Shaping a minibinder against a DUF86 domain-containing protein

The binder covers a mostly helical surface of its target, a DUF86 domain-containing protein from Chloroflexota, where hydrophobic side chains lie among arginines and lysines. The starting design is an 83-residue minibinder.

Target sequence: MLRLNKDLVCQKLIELAQYLDELEPLSAVSFEEYRADYVQRHAIEKLIELIVETASDINRHILETSGAAPPTTYFSTFDEIGAADILPKALTMRLASTTGLRNRLVHGYEKVEHQIVHRSLKPLIRDYRQYLVKLNDYVQSVKAG

Starting binder sequence: MDVEERIKSLSKDELYFLLAFQGYRYVDYFDKIDLSGFSKKEIEEIIDNVKYDISEMDEDDEDLEDAKEFLEGLKEAYKERFQ

All structures here are models, and every verdict on binding is a prediction computed from them, not a measurement. Each variant makes a substitution in the incumbent, the best design so far, and is compared with it.

Problem: Binder E14, in helix 2, forms salt bridges with target R94 and R126 and lies near D127. What does E14K do?

Solution: Predicted affinity decreases sharply, and the model cannot place the binder reliably. The likely cause is a positive charge facing arginines that previously had an acidic partner.

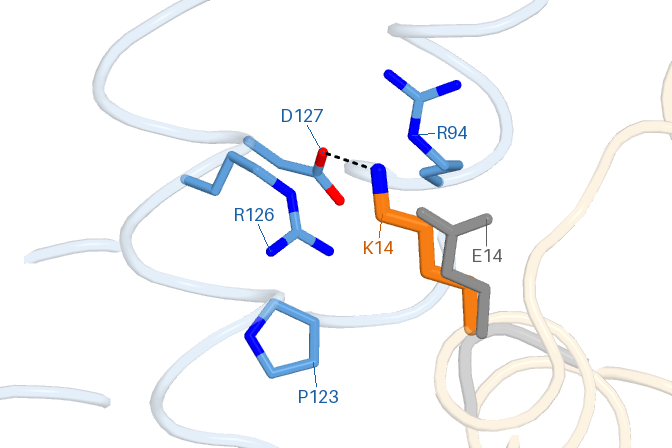
E14K near target R94, R126 and D127, with the old side chain gray, the new one orange and target residues blue. Dashes in these pictures mark polar contacts in a single prediction; only those that persist from model to model count as bonds in the text.

Problem: Binder Y16, also in helix 2, rests against target I116 and R119. How does Y16F fare?

Solution: It is predicted to be tolerated, with no gain, so the incumbent stays. Phenylalanine keeps the same neighbors, suggesting that the hydroxyl adds little.

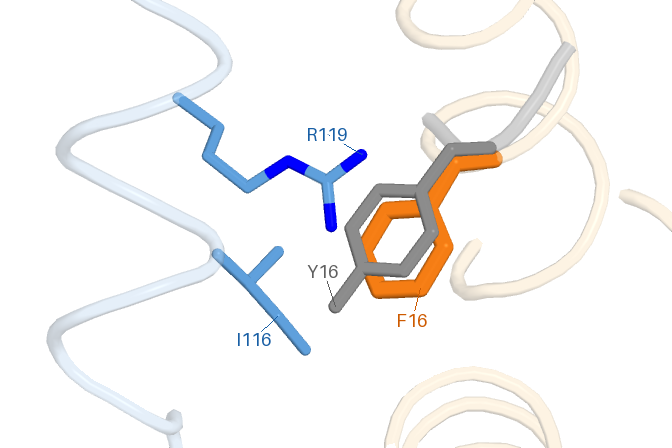
Y16F beside target I116 and R119.

Problem: Binder L10, in a loop, leans on target R94. What follows from L10Q?

Solution: Predicted affinity holds steady, and leucine remains. Glutamine only grazes target M93, while binder Q22 gains hydrogen bonds to target S97 and the M93 backbone, perhaps offsetting the lost packing.

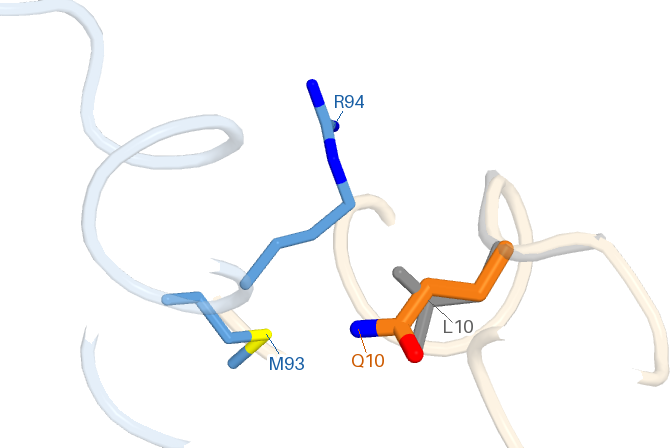
L10Q with target M93 and R94.

Problem: Binder R6, in helix 1, lies against target K89, A90 and M93. What is the effect of R6I?

Solution: Predicted affinity increases, and this variant becomes the incumbent. Isoleucine meets the same residues, plausibly suiting their nonpolar parts while removing a positive charge near K89. Elsewhere, binder Q22 trades packing against target S97 for a hydrogen bond to T99, and binder L18 leaves target M93.

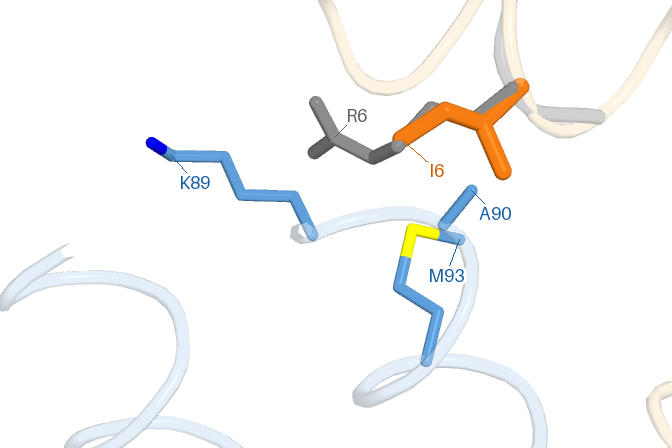
R6I against target K89, A90 and M93.

Problem: With binder E14 still paired with target R94 and R126, what happens with E14R?

Solution: The substitution is predicted to be severely damaging. The new arginine forms a salt bridge with target D127 but sits close to R94 and R126, whose repulsion probably outweighs it. Binder Q22 also loses its bond to target T99.

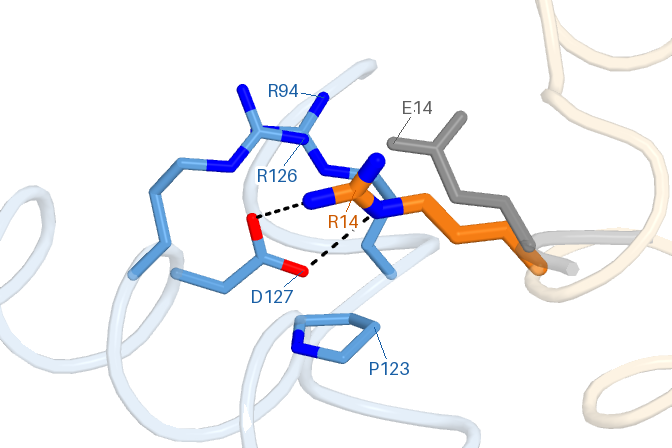
E14R among target R94, R126 and D127.

Problem: Binder E42, in helix 3, makes a salt bridge with target R119. How does E42R compare?

Solution: Predicted affinity decreases. Arginine now faces arginine, and binder D13 also loses its bridge to R119, so the reversal appears to disrupt the surrounding charge network. The bond from binder Q22 to target T99 disappears too.

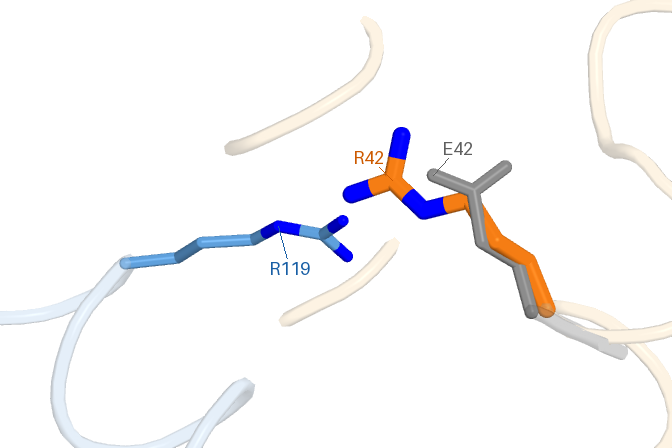
E42R next to target R119.

Problem: What does L10D do where the binder's leucine contacts target R94?

Solution: A large decrease in affinity is predicted, and no dependable binding arrangement emerges. An acid might seem a natural partner for R94, but aspartate may be too short and too costly to shield from water here.

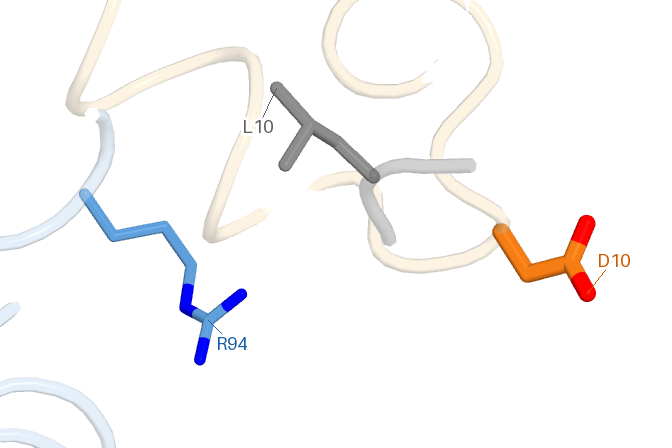
L10D near target R94, with the variant overlaid on the incumbent's pose.

Problem: Binder I6 sits against target K89, A90 and M93. What comes of I6M?

Solution: This variant is predicted to be highly damaging. Methionine touches the same residues, so the local contacts do not explain the drop, though isoleucine's compact, branched shape may fit better. Among other shifts, binder Q22 leaves target G100 and binder Y52 leaves target K111.

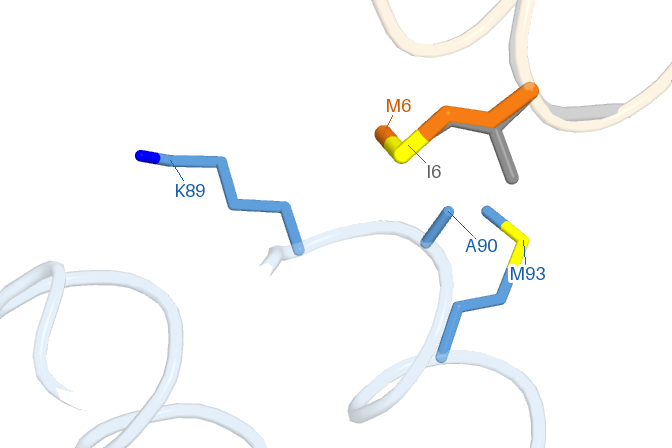
I6M beside target K89, A90 and M93.

Problem: Binder F17, in helix 2, nestles against target S97, T98, L101 and S120. What does F17L bring?

Solution: The substitution is predicted to be advantageous and joins R6I in the incumbent. Leucine keeps S120, reaches P123 and gives up the other neighbors. A smaller hydrophobic side chain may let the helix settle more comfortably.

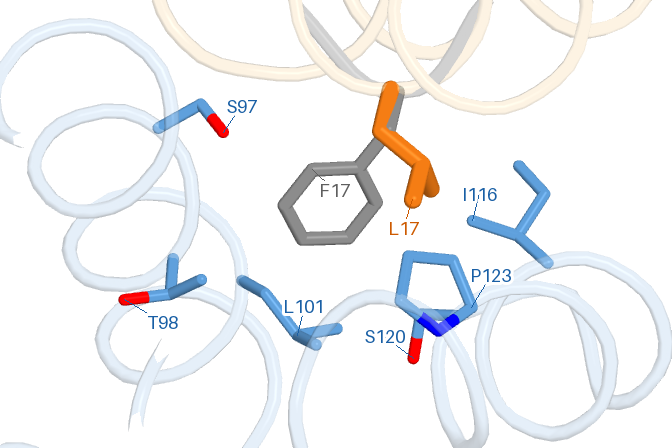
F17L among target S97, T98, L101, S120 and P123.

Problem: Binder E14 bridges to target R94 and R126, with D127 nearby. What is the result of E14D?

Solution: Predicted affinity increases, so D14 is carried forward. Aspartate stays near D127 and keeps the R126 bridge and the packing against R94, but loses the R94 bridge. The contacts do not explain the gain; perhaps the shorter acid holds its charge in place with less flexibility.

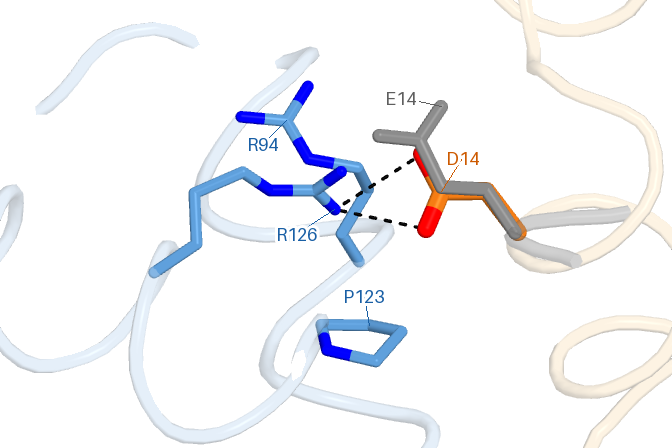
E14D with target R94, P123 and R126.

Problem: Binder Y52, in helix 3, contacts target R104, G108 and K111. How does Y52H perform?

Solution: Predicted affinity is essentially unchanged, and tyrosine stays. Histidine packs against R104 and hydrogen-bonds to it, possibly making up for losing G108 and K111.

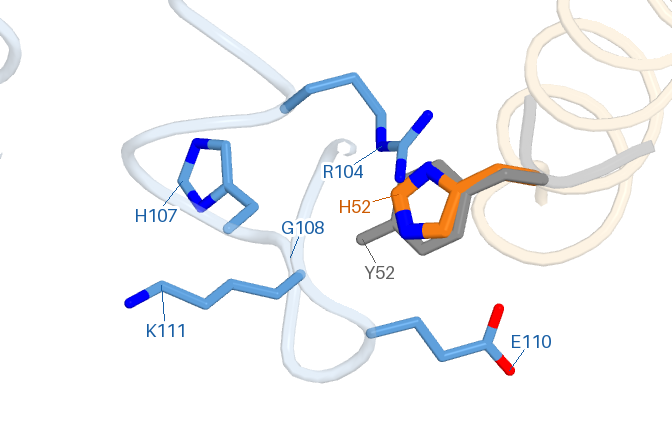
Y52H near target R104, G108 and K111.

Problem: Binder I7, in helix 1, only brushes target M93. What does I7G do?

Solution: Predicted affinity decreases steeply. Glycine makes no lasting target contact, and binder I6 loses target K89 and A90, although binder L10 gains M93. Glycine probably loosens the helix that positions I6.

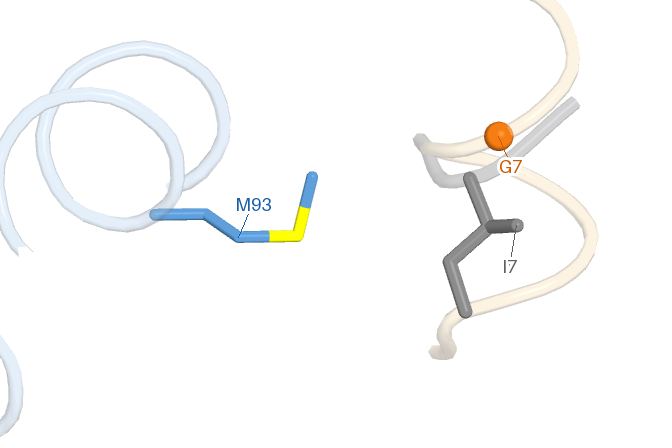
I7G near target M93.

Problem: Binder R25, in a loop, lies against target F75. What changes with R25A?

Solution: The variant is predicted to be tolerated but does not displace the incumbent. Alanine still reaches F75, implying that arginine's length and charge contribute little.

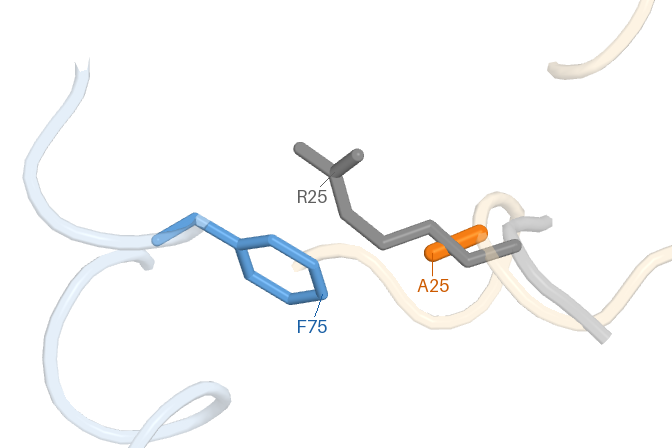
R25A beside target F75.

Problem: How does Y52K alter the binder's contact with target R104, G108 and K111?

Solution: Predicted affinity stays level, and Y52 is retained. Lysine packs against target R104 and E110, bridges to E113 and hydrogen-bonds to the K111 backbone, while binder E56 gains a bridge to R104. These gains may be balanced by lysine's repulsion from R104.

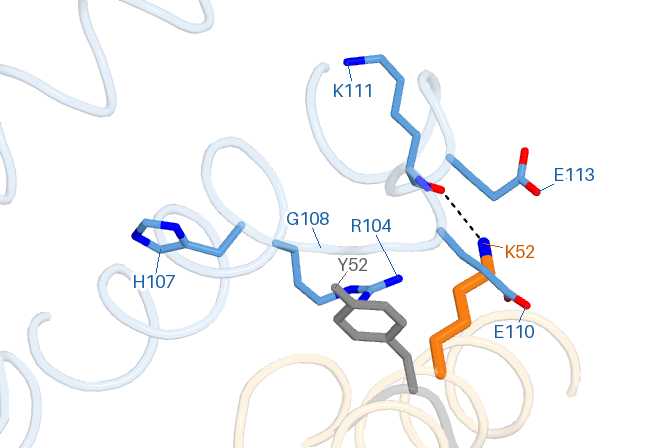
Y52K among target R104, E110, K111 and E113.

Problem: Binder Y16 still meets target I116 and R119. What does Y16F do in the present incumbent?

Solution: Again it is predicted to be tolerated, and it is not adopted. The contacts persist, consistent with the ring doing the work.

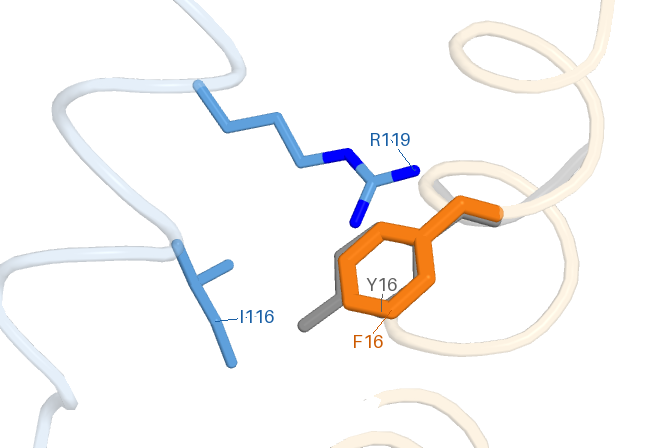
Y16F against target I116 and R119.

Problem: What happens when L10G removes the binder side chain resting on target R94?

Solution: Predicted affinity decreases. Glycine has no sustained contact with the target. Taken with the glutamine and aspartate variants, this suggests the loop benefits from an uncharged side chain of some length.

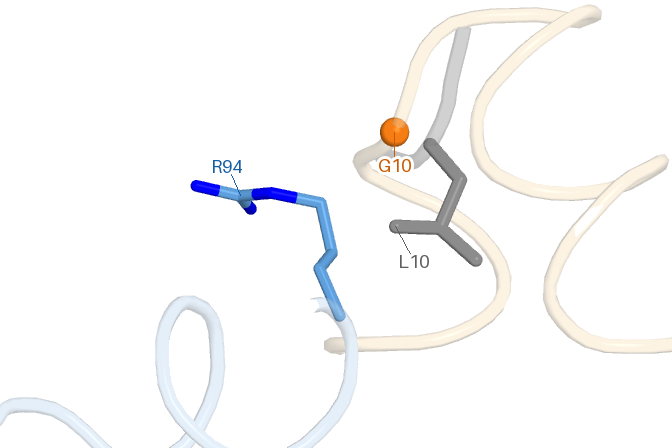
L10G near target R94.

Problem: Binder F21, in helix 2, spans target S97, G100, L101, R104 and I116. What follows from F21Q?

Solution: It is predicted to be damaging. Glutamine retains only S97, and a new hydrogen bond from the backbone of binder A20 to target R104 apparently cannot replace the ring's broad hydrophobic packing.

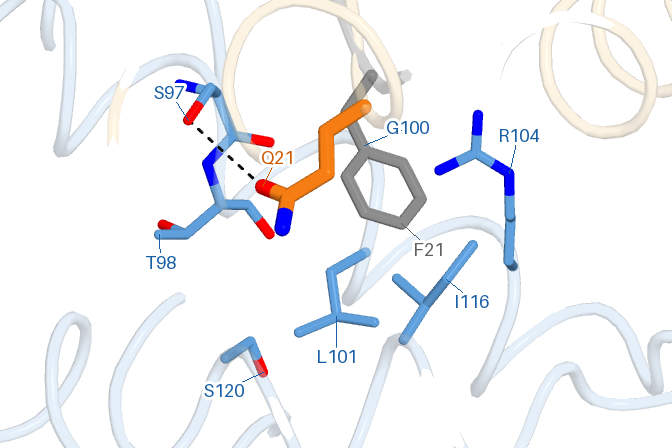
F21Q among target S97, G100, L101, R104 and I116.

Problem: Where binder Y16 covers target I116 and R119, what is the effect of Y16R?

Solution: Predicted affinity decreases greatly. Arginine loses I116 and brings a positive charge against R119. Binder D13 loses its bridge to R119, and binder L17 and F21 shift their contacts. Repulsion and lost ring packing probably both contribute.

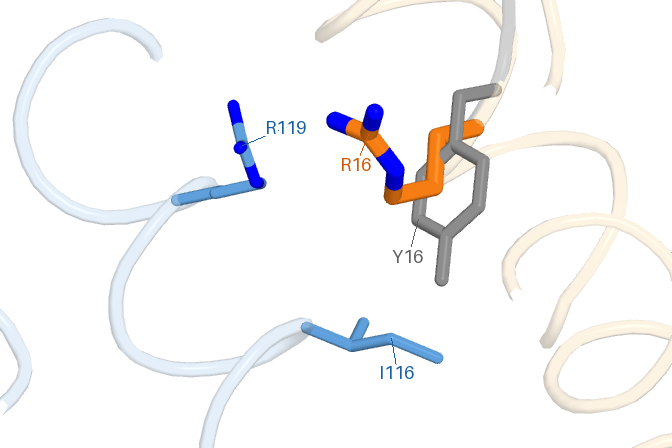
Y16R beside target I116 and R119.

The best design overall carries R6I+F17L+E14D. Its interface is modeled with confidence, and its predicted affinity is much higher than that of the start.

Final binder sequence: MDVEEIIKSLSKDDLYLLLAFQGYRYVDYFDKIDLSGFSKKEIEEIIDNVKYDISEMDEDDEDLEDAKEFLEGLKEAYKERFQ

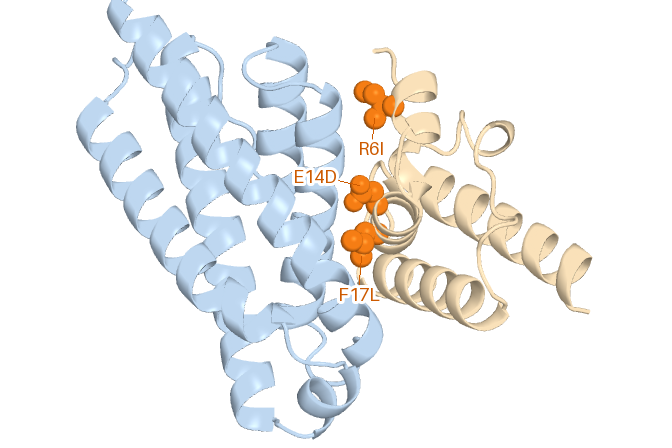
The final complex, with the target pale blue, the binder pale orange and side chains that differ from the start as orange spheres.

Against this target, the predictions favor well-fitted hydrophobic side chains flanked by acids. On the binder, that means isoleucine at position 6 against target K89, A90 and M93, with I7 kept beside it, and leucine or glutamine at 10. Helix 2 does best with an aromatic ring at 16 against target I116 and R119, leucine at 17 by S120 and P123, and phenylalanine at 21 over G100 and L101. The favored acids are aspartate at binder position 14, facing target R126, and glutamate at 42, which shares target R119 with binder D13. Binder positions 25 and 52 accept the alternatives tried.

The predictions argue against positive charge at binder positions 14, 16 and 42, glycine at 7 or 10, aspartate at 10, methionine at 6 and glutamine at 21.